A binder for this site on vitellogenesis-inhibiting hormone from Armadillidium vulgare faced a mixed chemical problem. Nonpolar side chains on the target's helices lay among acidic and basic ones, and covering a greasy surface can also strip water from its charged neighbours.

Target sequence: YNIPLGWGRRDMPGCLGVLGNRDLYDDVSRICSDCQNVFRDKNVESKCRSDCFSTSYFETCIMALDLAEKISDYKLHASILKE

Starting nanobody (VHH): QVQLVETGGGLVQPGGSLRLSCTASGFTFSDFSMRWVRQAPGKGLEWLSGISPNGATKTYADSVKGRFTISRDNAKNTLYLQMNSLQPDDTAVYFCAALKKRELGGTNYYAYNAYWGQGTQVTVSS

All structures and binding outcomes here were computed, not measured. Residues are numbered sequentially along each chain, without an antibody numbering scheme. Each mutant changed the binder and was compared with the baseline, the best design up to that point.

## Mutant 1: Lys101→Gly and Tyr112→Lys

Together, Lys101→Gly and Tyr112→Lys in CDR3 scored far below the starting design and were dropped. Lys101 had formed a salt bridge with target Asp66, while Tyr112 had covered target Asp34, Val38 and Leu65. The mutant could not be placed reliably on the target, and neither change could be blamed alone.

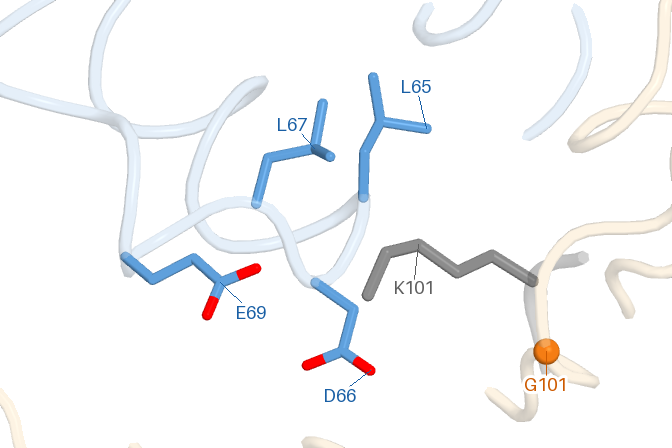
Lys101→Gly, with the old side chain gray, the new residue orange, and target Leu65, Asp66, Leu67 and Glu69 blue. Each close-up shows one of several predicted models, with close polar atoms joined by dashes; the description keeps to bonds found in a majority of the models.

## Mutant 2: Thr59→Ile

Thr59→Ile in CDR2 was predicted to be neutral, so threonine stayed. It had rested against target Met63, whereas isoleucine only grazed Met63 and Ala68, apparently burying little of its extra nonpolar surface.

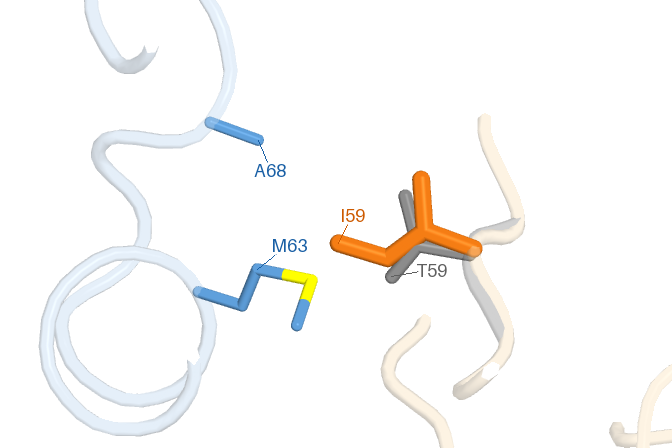
Thr59→Ile near target Met63 and Ala68, with the old binder overlaid on the new pose.

## Mutant 3: Arg35→Met and Tyr112→Asn

With Arg35→Met in CDR1 and Tyr112→Asn, predicted affinity increased greatly, and this mutant became the baseline. Arginine's hydrogen bond to the backbone of target Ala64 gave way to methionine packing against target Phe39. Asn112 made no lasting contact, and the binder shifted on the target. Removing a charge from a nonpolar patch plausibly helped, although this pair alone could not assign the credit.

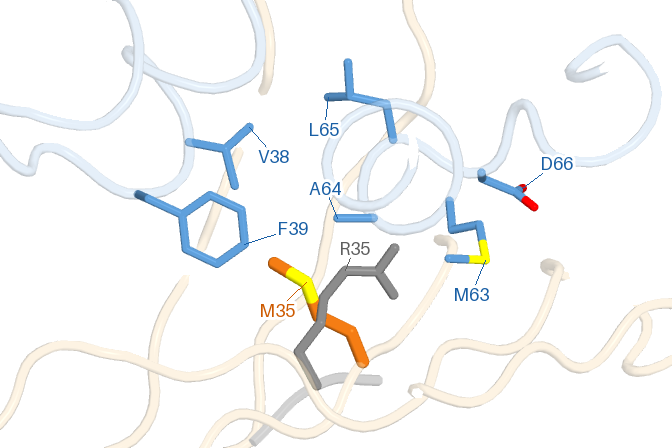
Arg35→Met among target Val38, Phe39 and Met63 through Asp66.

## Mutant 4: Ala114→Lys

Ala114→Lys in CDR3 reduced predicted binding and was discarded. Alanine had touched target Val38; lysine also reached target Asn37 and Arg40 and hydrogen-bonded to the Asn37 backbone. The cost of bringing a positive charge near arginine may have outweighed these additions.

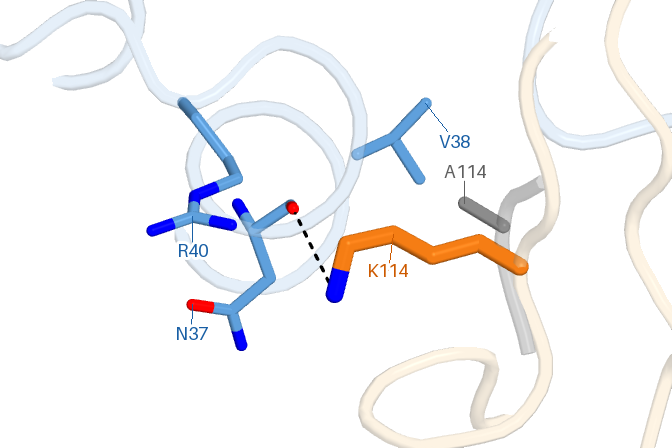
Ala114→Lys beside target Asn37, Val38 and Arg40.

## Mutant 5: Asn112→Tyr

Asn112→Tyr scored above the baseline and was carried forward. Where asparagine had found no steady partner, the ring again covered target Asp34, Val38 and Leu65. The design now differed from the start only by Arg35→Met, which isolated that change as the source of the earlier gain.

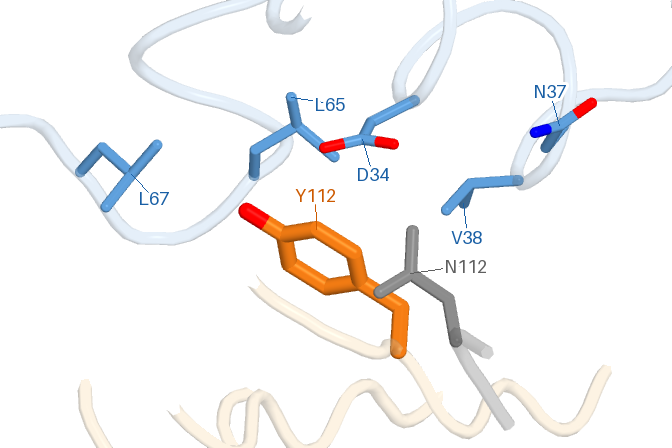
Asn112→Tyr with target Asp34, Asn37, Val38, Leu65 and Leu67.

## Mutant 6: Met35→Trp

Met35→Trp was inferior by the score, so methionine remained. Tryptophan retained contact with target Phe39, added Val38 and Ala64, and hydrogen-bonded to the Ala64 backbone, as arginine had. However, binder Val37 lost its contact with target Phe39, suggesting that the bulky ring disturbed neighbouring packing.

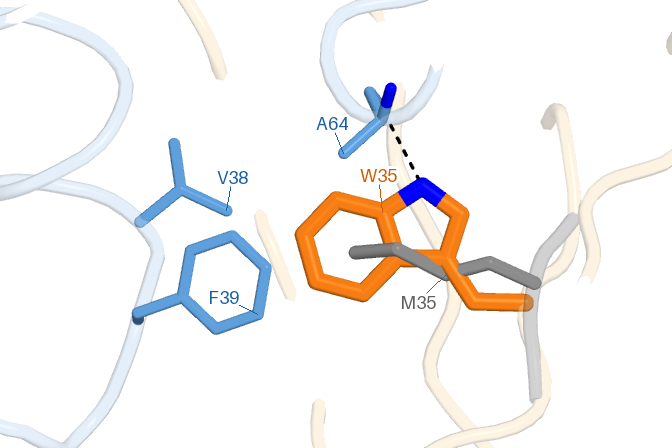
Met35→Trp beside target Val38, Phe39 and Ala64.

## Mutant 7: Tyr110→Arg

Tyr110→Arg in CDR3 left predicted binding essentially unchanged and was not adopted. Tyrosine had lain against target Leu67 and hydrogen-bonded to Lys70. Arginine instead formed a salt bridge with target Asp34 and a hydrogen bond to Tyr74, while binder Lys101 lost its bridge to target Asp66. Gains and losses apparently balanced.

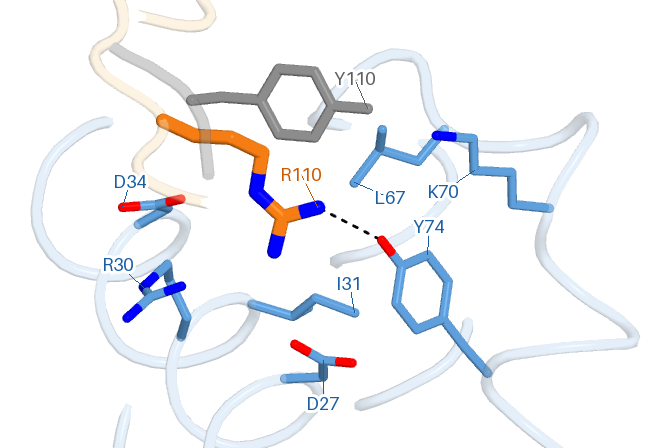
Tyr110→Arg amid target residues including Asp34, Leu67, Lys70 and Tyr74.

## Mutant 8: Tyr109→Trp

Tyr109→Trp in CDR3 was predicted to be slightly beneficial and joined the baseline. Both rings lay against target Arg30, but tryptophan also reached target Asp26 and hydrogen-bonded to Asp27. Its broad face and NH donor probably suited this charged stretch of helix.

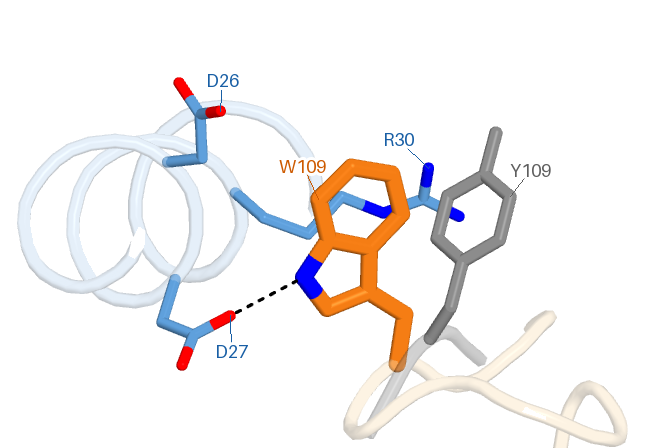
Tyr109→Trp with target Asp26, Asp27 and Arg30.

## Mutant 9: Asn54→Asp

After Asn54→Asp in CDR2, predicted affinity decreased, and asparagine was retained. Neither residue touched the target consistently, so direct contacts did not explain the result. The effect may have been indirect, since binder Leu99 and Lys101 lost packing against target Val38 and Leu67, respectively.

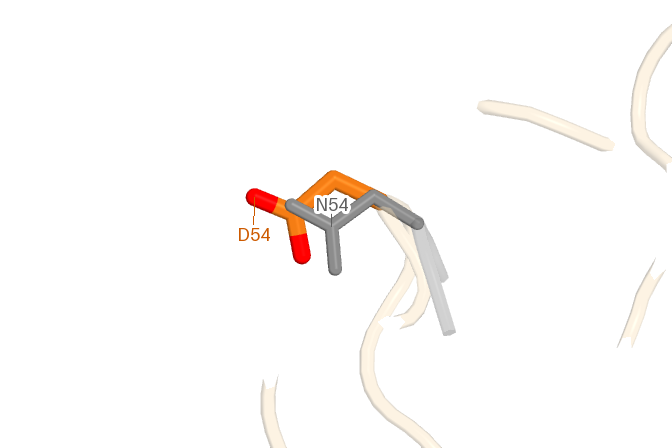
Asn54→Asp, with no target residue close enough to draw.

## Mutant 10: Met35→Arg and Trp109→Arg

Combining Met35→Arg with Trp109→Arg was predicted to be strongly deleterious, and neither was kept. Arg35 traded packing against target Phe39 for its former bond to the Ala64 backbone. Arg109 lost target Asp26 and Asp27 and brought a like charge beside Arg30. Earlier mutants had already disfavoured Arg35; repulsion at position 109 may have added to the penalty.

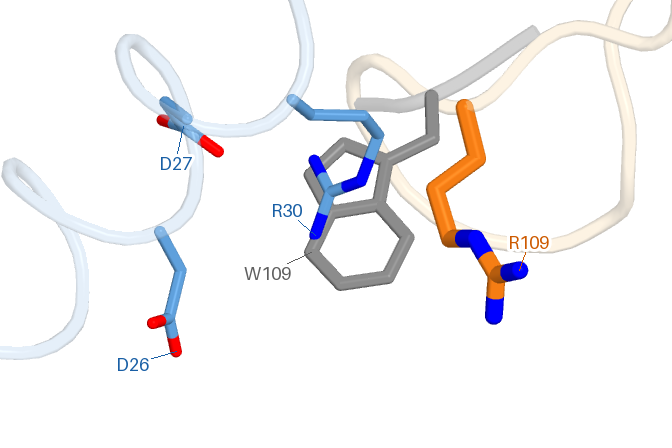
Trp109→Arg near target Asp26, Asp27 and Arg30.

## Mutant 11: Tyr112→Phe

Tyr112→Phe scored about level with the baseline, which stood. Phenylalanine still covered target Asp34 and Leu65 but lost the Val38 contact and a hydrogen bond to the Leu65 backbone. The ring therefore seemed to matter more than the hydroxyl.

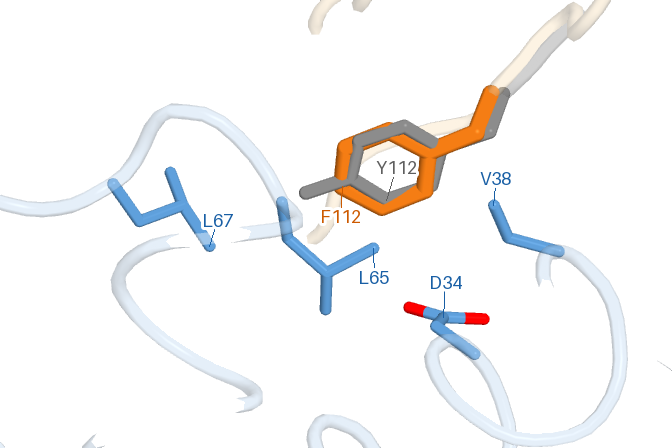
Tyr112→Phe with target Asp34, Val38, Leu65 and Leu67.

## Mutant 12: Thr59→Leu

Thr59→Leu made little difference to predicted binding and was set aside. In this baseline, threonine only brushed target Met63 and Ala68, whereas leucine settled against Met63. As with isoleucine, a greasier side chain brought no evident benefit here.

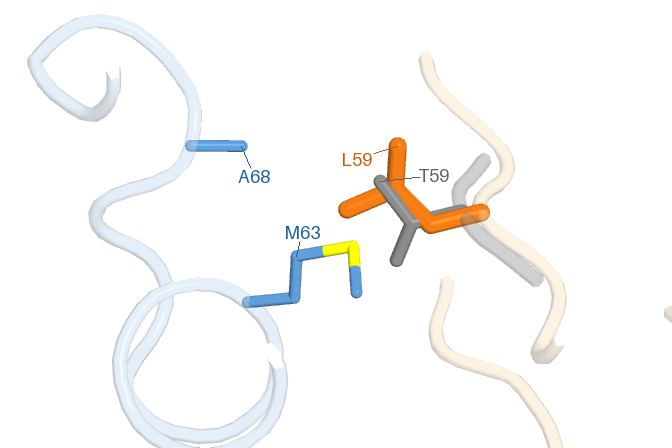
Thr59→Leu beside target Met63 and Ala68.

## Mutant 13: Leu104→Ile

For Leu104→Ile in CDR3, the prediction was neutral, and leucine stayed. Both isomers merely skimmed target Arg30, so moving the side chain's branch probably had little packing to alter.

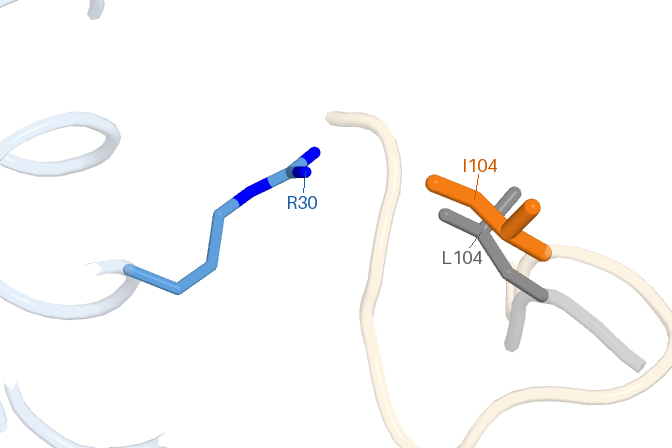
Leu104→Ile near target Arg30.

## Mutant 14: Tyr112→Ile

Tyr112→Ile scored below the baseline and was rejected. Isoleucine still met target Asp34 but lost Val38 and Leu65. Nonpolar character alone seemed insufficient without the reach and flat shape of an aromatic ring.

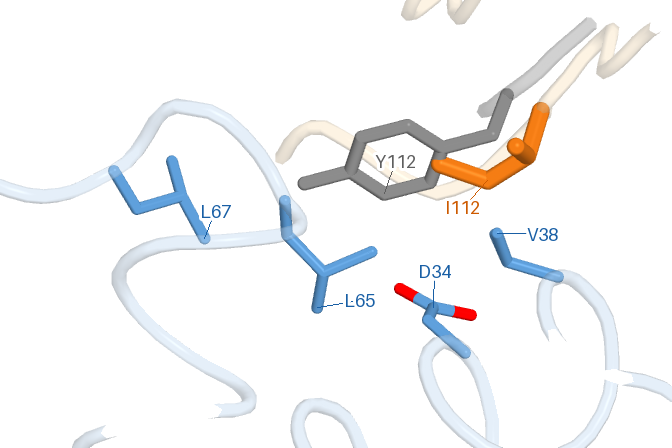
Tyr112→Ile with target Asp34, Val38, Leu65 and Leu67.

## Mutant 15: Tyr110→Lys

With Tyr110→Lys, predicted binding was reduced, so tyrosine remained. Lysine gave up the contacts with target Leu67 and Lys70 and a hydrogen bond from its own backbone to target Arg30, leaving only glancing contact with Arg30 and Asp34. Unlike arginine, it formed no compensating salt bridge, which may explain their different outcomes.

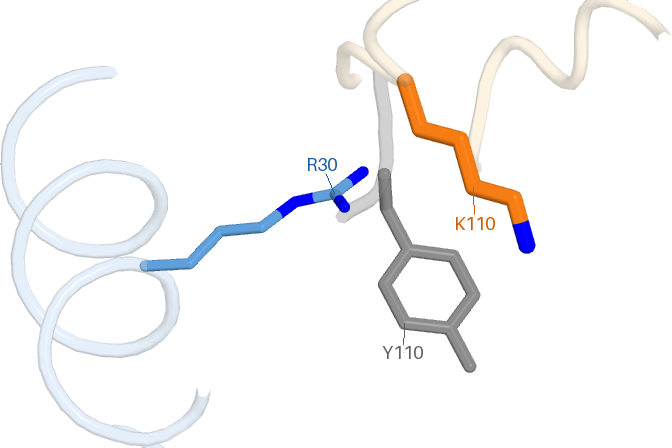
Tyr110→Lys near target Arg30, with the old binder overlaid on the new pose.

## Mutant 16: Tyr110→Met

Tyr110→Met roughly tied with the baseline and did not replace it. Methionine preserved the packing against target Leu67 and the backbone hydrogen bond to Arg30, but not the bond to Lys70. That last bond thus appeared dispensable.

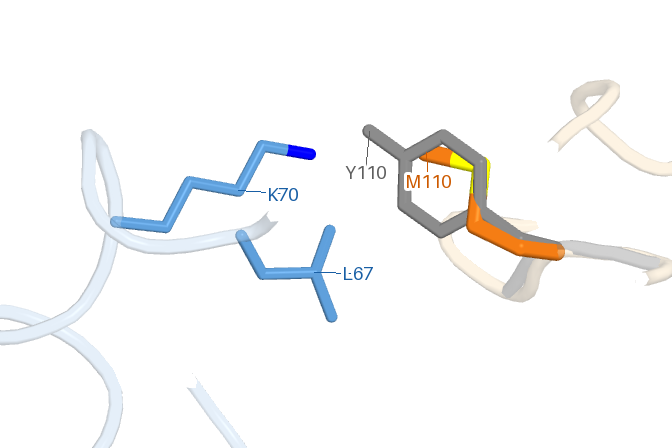
Tyr110→Met beside target Leu67 and Lys70.

## Mutant 17: Tyr112→Gln

Tyr112→Gln was predicted to be deleterious and was dropped. Glutamine lost the ring's contacts with target Asp34, Val38 and Leu65 and scarcely reached Asn37. Like asparagine, this polar amide seemed a poor match for a largely nonpolar patch.

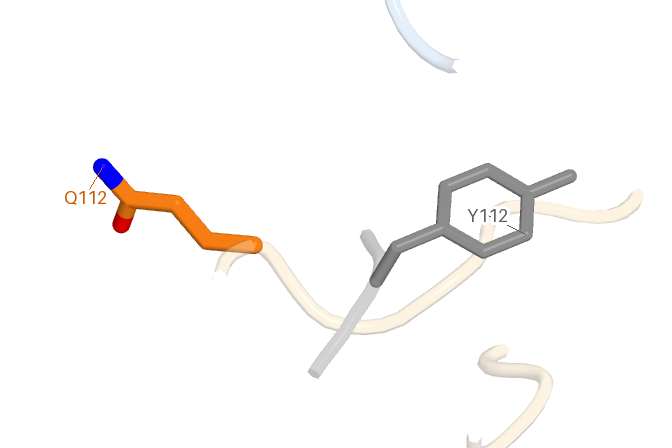
Tyr112→Gln, with the old binder overlaid on the new pose and no target residue near enough to draw.

## Mutant 18: Asn108→Arg and Tyr110→Val

The CDR3 pair Asn108→Arg and Tyr110→Val was inferior by the score and was not kept. Asn108 had hardly engaged the target, whereas arginine formed salt bridges with target Asp23 and Asp27. Meanwhile, Val110 lost target Leu67 and Lys70, and binder Trp109 lost target Asp26 and Asp27. The new bridges apparently could not offset these losses, though neither change was tested alone.

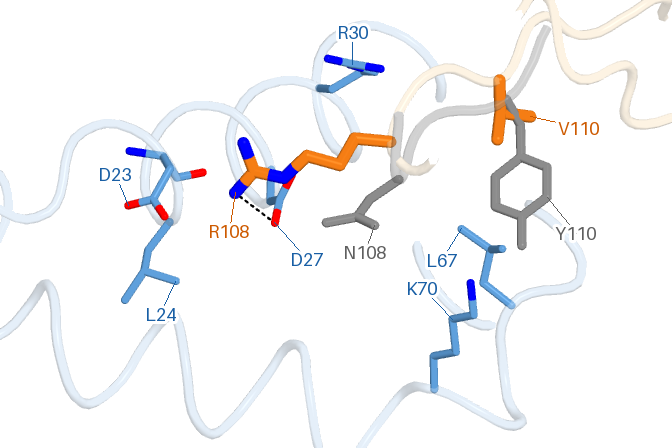
Asn108→Arg and Tyr110→Val with target Asp23, Leu24, Asp27, Arg30, Leu67 and Lys70.

## What the predictions favoured

The best design was mutant 8, which carried Arg35→Met and Tyr109→Trp and scored far above the start, with a confidently predicted interface.

Final sequence: QVQLVETGGGLVQPGGSLRLSCTASGFTFSDFSMMWVRQAPGKGLEWLSGISPNGATKTYADSVKGRFTISRDNAKNTLYLQMNSLQPDDTAVYFCAALKKRELGGTNWYAYNAYWGQGTQVTVSS

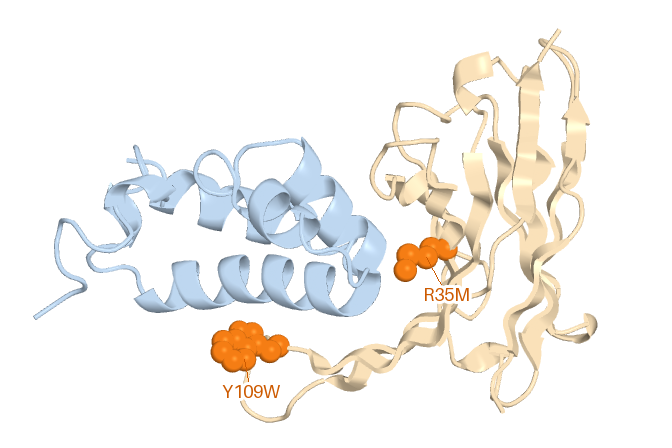
The final complex, with the target pale blue, the binder pale orange, and the changed side chains Met35 and Trp109 as orange spheres.

The predictions favoured nonpolar cover for target Phe39, supplied by binder Met35 and framework Val37, Leu45, Trp47 and Trp116. Of these, only position 35 was varied, and there flexible, uncharged methionine scored above both arginine and tryptophan. Binder Leu99 and Tyr112 covered target Val38 and Leu65, and position 112 did best with an aromatic ring, either tyrosine or phenylalanine.

Around this core, binder position 109 slightly preferred tryptophan to tyrosine against target Asp26, Asp27 and Arg30. Position 110 accepted tyrosine or methionine against target Leu67, or arginine paired with target Asp34. Binder Lys101 bridged to target Asp66 and Glu69, although its contribution was never isolated. Nonpolar swaps at positions 59 and 104 made little difference.

In the binder, the predictions argued against arginine or excess bulk at 35, amides or isoleucine at 112, lysine at 110 or 114, and aspartate at 54. They also cautioned against adding contacts at the expense of packing already in place.